# Substitutions in a minibinder against NH(3)-dependent NAD(+) synthetase

The starting design was a 66-residue helical minibinder that lay with its first two helices against the NH(3)-dependent NAD(+) synthetase of Bacillota. All structures and outcomes described here came from computational prediction, and none from a binding experiment.

Target sequence: MDYAAVYEKIVAWLRAAVAAANAKGLVVGISGGVDSAVTAVLCKAACPESTLGLILPIKSDPKDVMDARMVAREYKIPVRVIELSGVFEQLLEEVSGWGGQESSPLAVANLKARLRMTALYYMANEYNYLVVGTGNATELALGYFTKYGDGGVDLLPLGNLAKADVYGLARHLKIPDAIVAKAPSAGLLPGQTDEGELGYSYQALEAVLYGNGGDPAVRAFVEKRREENRHKLTPPPRAPLP

Starting binder sequence: GLEDDLEKVYEKIKDDERAKYALIRIFQLLDGNNPELFERVVKKAASMSDAEAIAYINEILDLLES

Predicted complex (target, then binder):
Amino acid sequence: MDYAAVYEKIVAWLRAAVAAANAKGLVVGISGGVDSAVTAVLCKAACPESTLGLILPIKSDPKDVMDARMVAREYKIPVRVIELSGVFEQLLEEVSGWGGQESSPLAVANLKARLRMTALYYMANEYNYLVVGTGNATELALGYFTKYGDGGVDLLPLGNLAKADVYGLARHLKIPDAIVAKAPSAGLLPGQTDEGELGYSYQALEAVLYGNGGDPAVRAFVEKRREENRHKLTPPPRAPLP
Amino acid sequence: GLEDDLEKVYEKIKDDERAKYALIRIFQLLDGNNPELFERVVKKAASMSDAEAIAYINEILDLLES
């Protein structure tokens, strides 16, 4: 893949999307992970005077927060740090424990992603900016995102890139090694990695999705996951009329 | 330098949710305003035992927010 050409095409697409929406710029979450770093750099290139980064800690690892700040500094991206742990705990307290049941780890994790989405859209509304998501083609194909959380965005500049190509683009952009070497993580649970949660490496998953063959067990997993998460990839169905 | 001291602090506080939150808040308060003070806090915490570093970080946040 020609990453210089991919870079230029995505930057041009972002500029055109902003103009078509009659928006003023772009807002992007910067998490300290590679996908958000690449996305933020693409946004800055597209809208050099009108890109805002948000760092949105929710009981986060301090290293990720400081890595996110490093990216913003390196690429001269204006950033706001908005600590959401207190808001998260208060909301969780109000919605959980009804009927005496333990909180679902999935529901708790998705609450964090949806609070971040809410903060991103608040800033987008204040600035007349578009919200730029960090999802890549592999995450989309597997439904590996929070519906109306990190999936609740206006634009997906990485949406046609496999995870492998996100890394290729990151190296082309000279994203710091500390970020590129990090295991992929949603940052929603302590010690979580994407590959630990999915049970397979991105390389194995992408061999099934984009290559020929692949391991049959991985293929069965991918097909099951795609079917179970199909609803995340389509607009809400509308009831038919007579 | 700061990077090395931060790595020591991350290891000391990794299992303490309040201390991790406090470090992020101290960073948020000082990064744009007094980065030298942030560096001194991190350097001092890095030189302490794990329990002392946790207590120190929590105390610093309490002072900054008072």

The binder's Tyr10, Lys20, Leu23 and Ile24 gathered around the target's Pro62, while its Tyr10, Phe27 and Phe38 covered Met66. Binder Glu7 formed a salt bridge with target Lys63, and binder Asp31 paired with Arg69 and Arg73. Along a neighbouring target strand and loop, binder Gln28 hydrogen-bonded to the backbone of Val81, and binder Tyr21 and Arg25 rested against Glu83.

Every substitution was made in the binder, and each mutant was compared with the template, the best design up to that point.

## 1. Isoleucine 54 to valine

Changing isoleucine 54 to valine left predicted affinity about the same. Neither side chain made steady contact with the target from this position in helix 4, so the loss of a methyl group apparently mattered little.

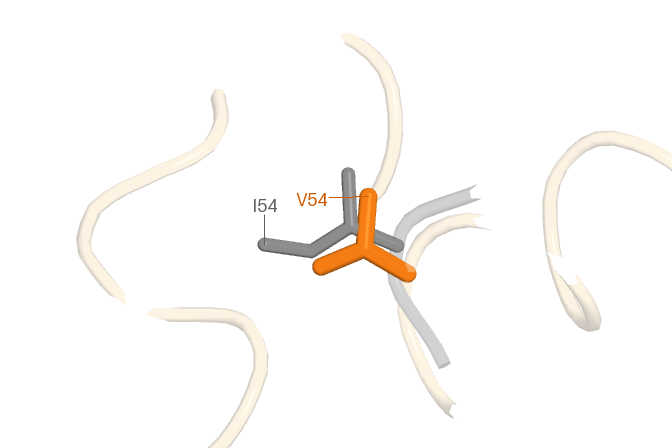
Isoleucine 54 to valine, with the old side chain in gray and the new in orange; target residues, blue in these close-ups, are too distant to appear. In every panel, a dashed line is a polar contact in that particular model; the description keeps to bonds found in a majority of the models.

## 2. Leucine 6 to methionine and asparagine 34 to aspartate

The mutant combining leucine 6 to methionine with asparagine 34 to aspartate ranked worse. Leu6, in helix 1, had only grazed the target's Met66, and Asn34, in a loop, had no stable target contact. The mutant could not be placed reliably on the target, and this comparison alone could not apportion the loss.

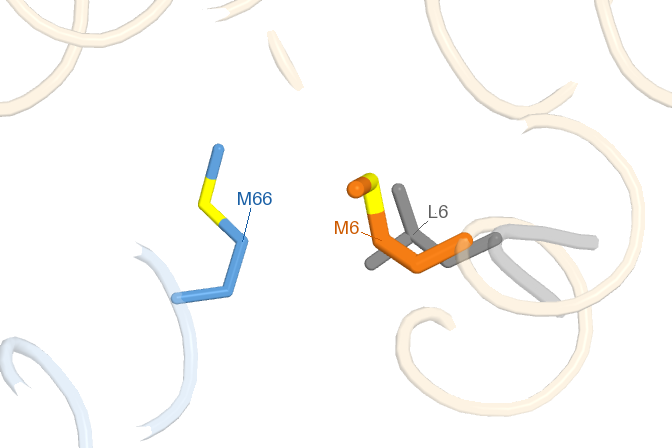
Leucine 6 to methionine, beside target Met66.

## 3. Serine 49 to threonine

Serine 49 to threonine made no appreciable difference to the ranking. This loop position stayed clear of the target with either small hydroxyl side chain, and the starting design remained the template.

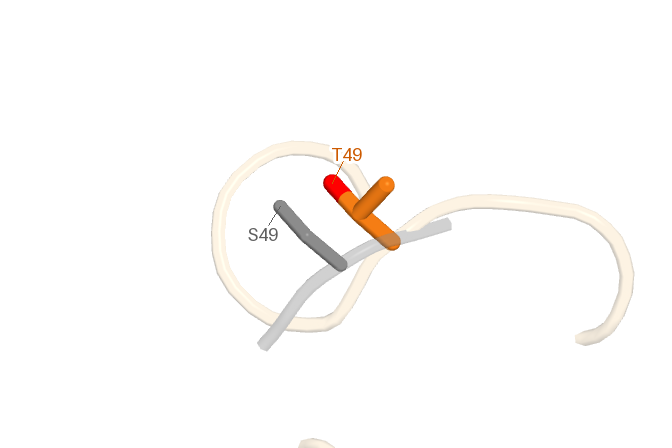
Serine 49 to threonine, with no target residue near enough to draw.

## 4. Arginine 18 to glutamate and isoleucine 60 to glutamine

With arginine 18 changed to glutamate and isoleucine 60 to glutamine, the modelled interface was essentially unchanged. Neither position, in helices 2 and 4 respectively, engaged the target before or after. That probably explains why a charge reversal and a gain in polarity were tolerated together.

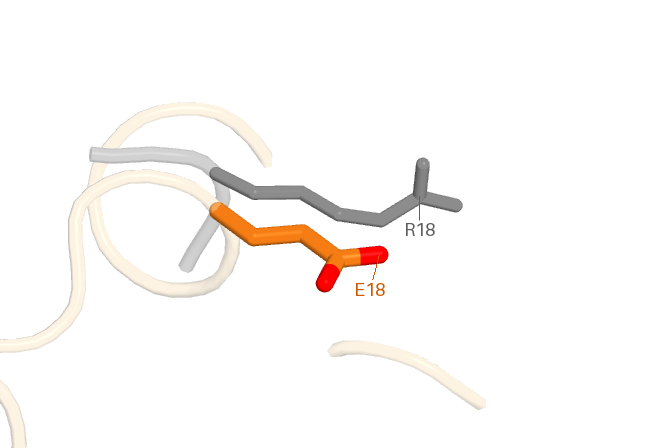
Arginine 18 to glutamate, with no target residue in range.

## 5. Leucine 6 to methionine

On its own, leucine 6 to methionine was predicted to impair binding. Leucine's marginal contact with target Met66 gave way to an uncertain binding mode, so the substitution was unfavourable here even without Asp34. Such a light contact did not explain the loss.

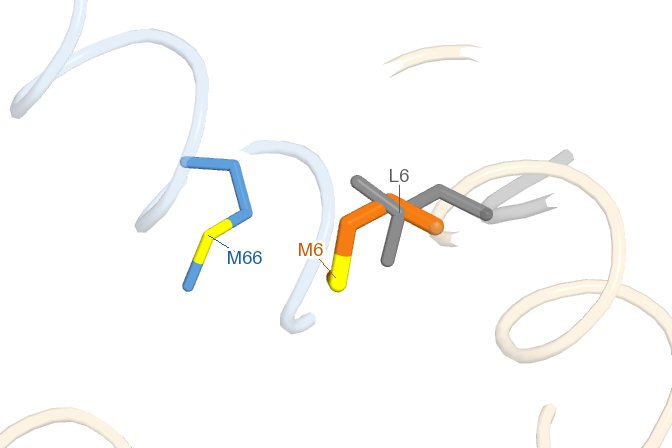
Leucine 6 to methionine, shown with target Met66.

## 6. Glutamate 7 to arginine

Predicted affinity decreased when glutamate 7 became arginine. From helix 1, Glu7 had formed a salt bridge with the target's Lys63, whereas Arg7 found no steady partner. The likely cost was the exchange of an attractive ion pair for neighbouring positive charges.

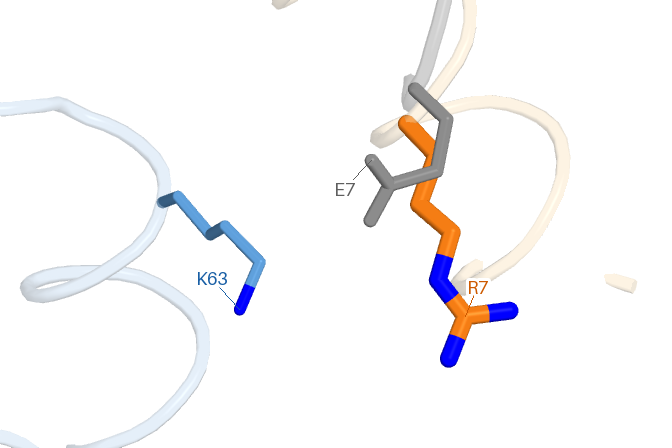
Glutamate 7 to arginine, near target Lys63.

## 7. Phenylalanine 38 to tyrosine

Phenylalanine 38 to tyrosine ranked worse. Phe38, in helix 3, had packed against the target's Met66, but the mutant had no dependable placement. The added hydroxyl may have been hard to accommodate in nonpolar surroundings.

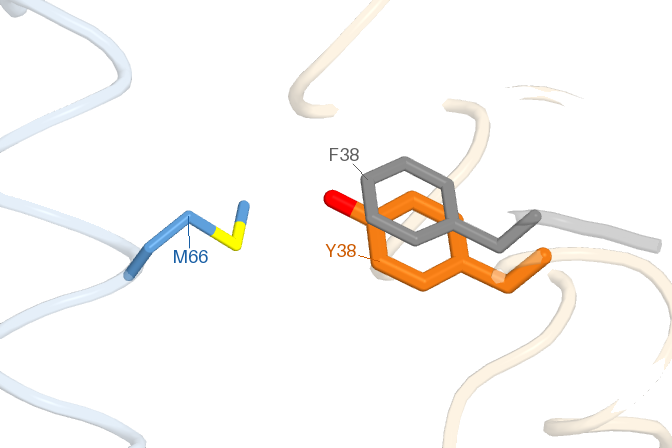
Phenylalanine 38 to tyrosine, next to target Met66.

## 8. Aspartate 31 to tyrosine

The modelled interface deteriorated sharply on changing aspartate 31 to tyrosine. Asp31, in helix 2, had been salt-bridged to the target's Arg69 and Arg73, and with tyrosine no convincing pose emerged. A bulky neutral ring presumably could not replace a compact carboxylate at this positively charged patch.

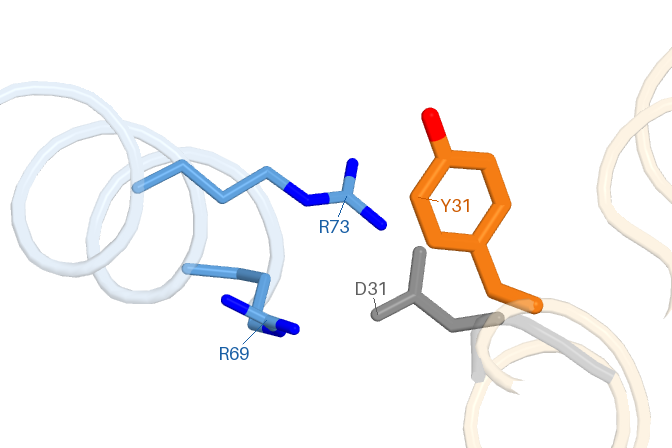
Aspartate 31 to tyrosine, laid onto the earlier design's pose, with target Arg69 and Arg73.

## 9. Leucine 23 to phenylalanine

Leucine 23 to phenylalanine was predicted to improve binding, and this mutant became the template. Both side chains packed on the target's Pro62 from helix 2, so the differences in contacts lay elsewhere. Binder Tyr10 gained packing and a hydrogen bond with Asp61, and binder Glu7 reached Met66. The binder meanwhile lost Gln28's hydrogen bond to the Val81 backbone, Asp31's salt bridge with Arg73 and Phe38's contact with Met66. The larger ring may have reseated the binder slightly, to the benefit of helix 1.

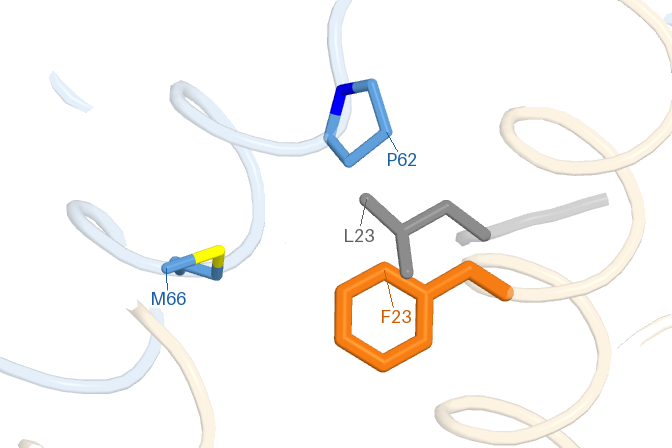
Leucine 23 to phenylalanine, with target Pro62 and Met66.

## 10. Glutamine 28 to glutamate

Glutamine 28 to glutamate ranked better and was carried forward alongside Phe23. In the template, Gln28 of helix 2 packed against the target's Val81 and Ile82 and hydrogen-bonded to the backbone of Glu83. Glu28 kept these interactions and also packed against Glu83. A carboxylate is a strong acceptor for a backbone NH, which may have outweighed the nearness of another acidic side chain.

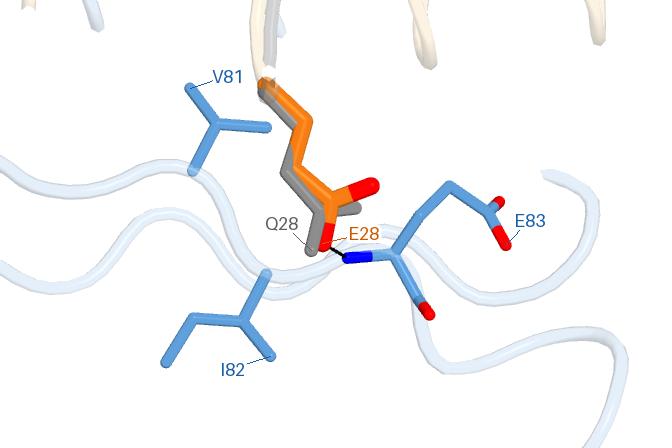
Glutamine 28 to glutamate, beside target Val81, Ile82 and Glu83.

## 11. Phenylalanine 23 to methionine and isoleucine 24 to valine

Together, phenylalanine 23 to methionine and isoleucine 24 to valine greatly decreased predicted affinity. In helix 2, Phe23 had touched the target's Pro62, and Ile24 had nestled among Pro57, Pro62, Val65 and Glu83. The mutant's position was poorly defined. Reduced bulk may have loosened this central packing, although neither substitution was tested separately.

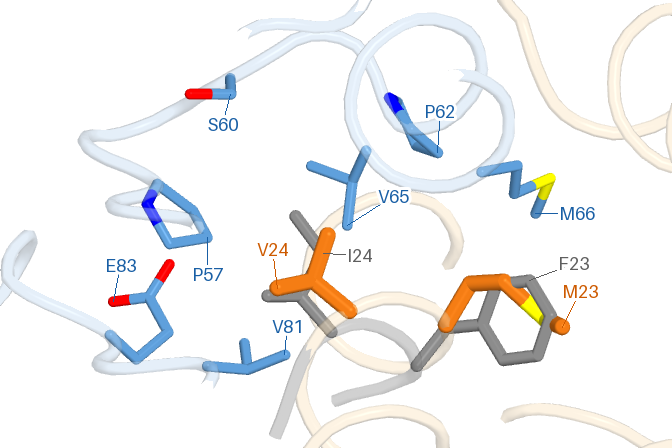
Phenylalanine 23 to methionine and isoleucine 24 to valine, with target Pro57, Ser60, Pro62, Val65, Met66, Val81 and Glu83.

## 12. Leucine 6 to methionine

In the template carrying Phe23 and Glu28, leucine 6 to methionine ranked far worse. Leu6 had brushed the target's Met66 and Arg69, and the mutant did not settle into a reliable pose. Again, these faint contacts offered no clear explanation.

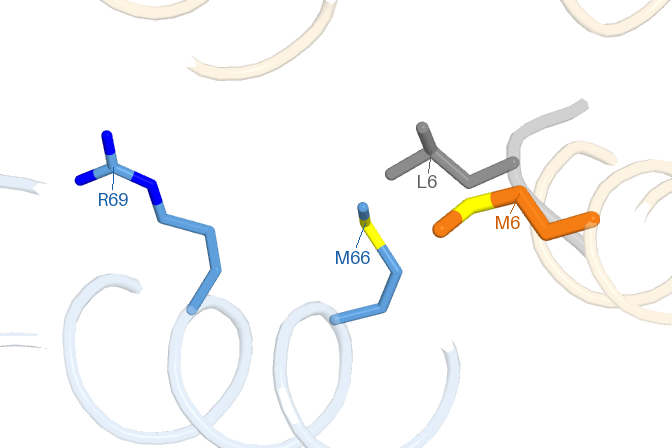
Leucine 6 to methionine, near target Met66 and Arg69.

## 13. Lysine 20 to tryptophan

Lysine 20 to tryptophan was predicted to impair binding severely. Lys20, in helix 2, had lain against the target's Pro62, while the mutant could not be docked with confidence. A slender, flexible chain may fit this spot where a broad, rigid indole cannot.

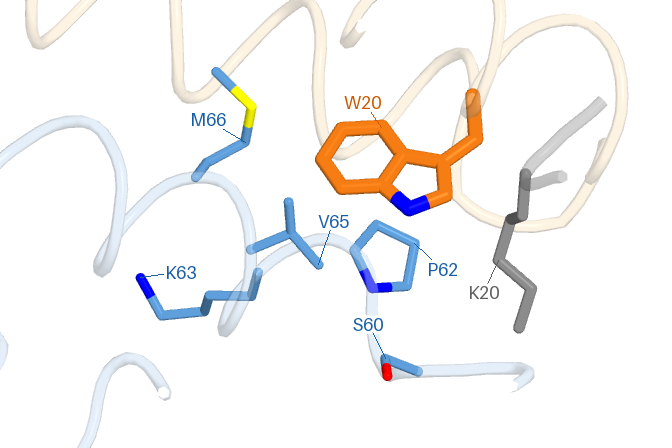
Lysine 20 to tryptophan, with target Ser60, Pro62, Lys63, Val65 and Met66.

## 14. Aspartate 31 to threonine

A large decrease in predicted affinity followed the change of aspartate 31 to threonine. Asp31 had packed against the target's Arg69 and formed a salt bridge with it; the mutant's placement was uncertain. Since small threonine and large tyrosine both fared badly, the lost negative charge was the likeliest common cause.

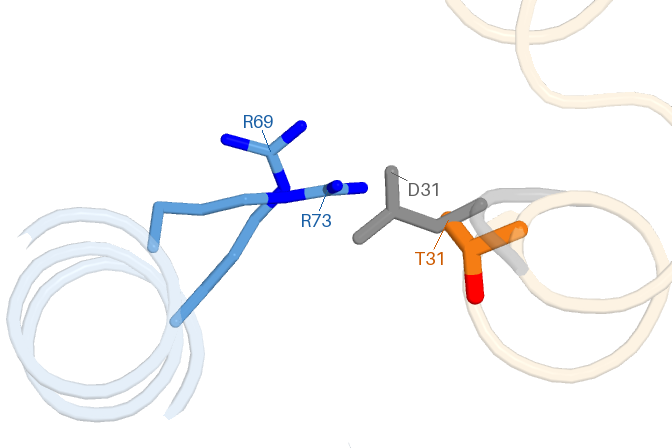
Aspartate 31 to threonine, laid onto the earlier design's pose, with target Arg69 and Arg73.

## 15. Phenylalanine 27 to glutamine

Phenylalanine 27 to glutamine caused the modelled interface to deteriorate markedly. From helix 2, Phe27 had contacted the target's Val65, Met66, Arg69 and Val81, but no trustworthy pose was found with glutamine. A polar amide was probably a poor match for this largely hydrophobic surface.

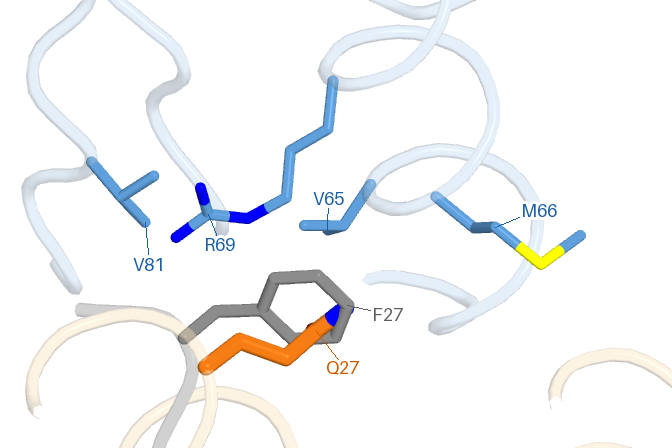
Phenylalanine 27 to glutamine, facing target Val65, Met66, Arg69 and Val81.

## 16. Leucine 2 to glutamate

The leucine 2 to glutamate mutant ranked far worse. Leu2, at the start of helix 1, had only skimmed the target's Arg69. Although glutamate could in principle pair with arginine, the mutant had no well-defined pose, and the contacts did not account for the drop.

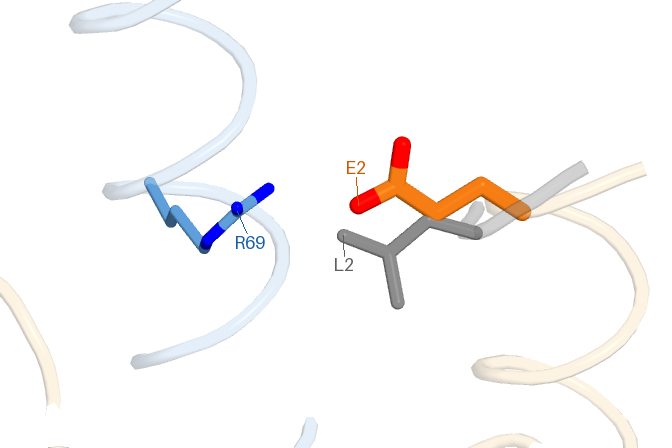
Leucine 2 to glutamate, laid onto the earlier design's pose, with target Arg69.

## 17. Leucine 6 to methionine and phenylalanine 27 to isoleucine

Predicted affinity increased with leucine 6 to methionine plus phenylalanine 27 to isoleucine, and both were retained. Ile27 kept contact with the target's Val65 but gave up Met66, Arg69 and Val81. Met6 packed on Met66 and Arg69, which leucine had scarcely reached. Binder Glu3 gained a salt bridge with Arg73, while binder Phe23 lost contact with Pro62.

Met6 had been unfavourable whenever position 27 was phenylalanine, suggesting that the smaller, still hydrophobic isoleucine made room for it. Ile27 was never tested alone, so the gain could be assigned only to the pair.

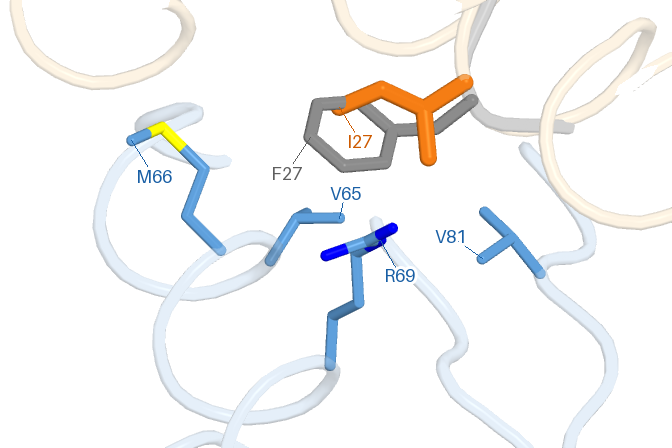
Phenylalanine 27 to isoleucine, with target Val65, Met66, Arg69 and Val81.

## The final design and the target's preferences

The best design carried Met6, Phe23, Ile27 and Glu28. It ranked far better than the starting design, and its interface was predicted with confidence.

Final binder sequence: GLEDDMEKVYEKIKDDERAKYAFIRIIELLDGNNPELFERVVKKAASMSDAEAIAYINEILDLLES

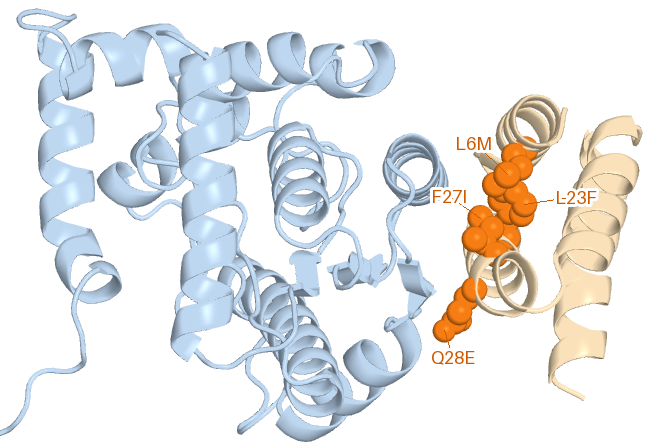
The final complex, with the target in pale blue, the binder in pale orange and the side chains that differ from the start as orange spheres.

The predictions favoured a hydrophobic centre over the target's Pro62, Val65 and Met66, supplied by binder Met6, Tyr10, Ile24 and Ile27, with slender Lys20 alongside. Positions 6 and 27 were best chosen together, as methionine was favoured only with isoleucine. Phenylalanine was preferred to leucine at position 23, although it no longer touched the target in the final model.

Around that centre, the models favoured acidic binder residues: Glu7 opposite Lys63, Asp31 opposite Arg69, and Glu28 against the Glu83 backbone. Binder Glu3 also paired with Arg69 and Arg73, and Tyr10 hydrogen-bonded to Asp61.

The predictions argued against removing the negative charge at binder positions 7 or 31, placing tryptophan at 20 or a polar side chain at 27, and trimming 23 and 24 together. Glutamate at 2 and tyrosine at 38 were also disfavoured, while the substitutions at 18, 49, 54 and 60, which made no steady target contact, offered no predicted gain.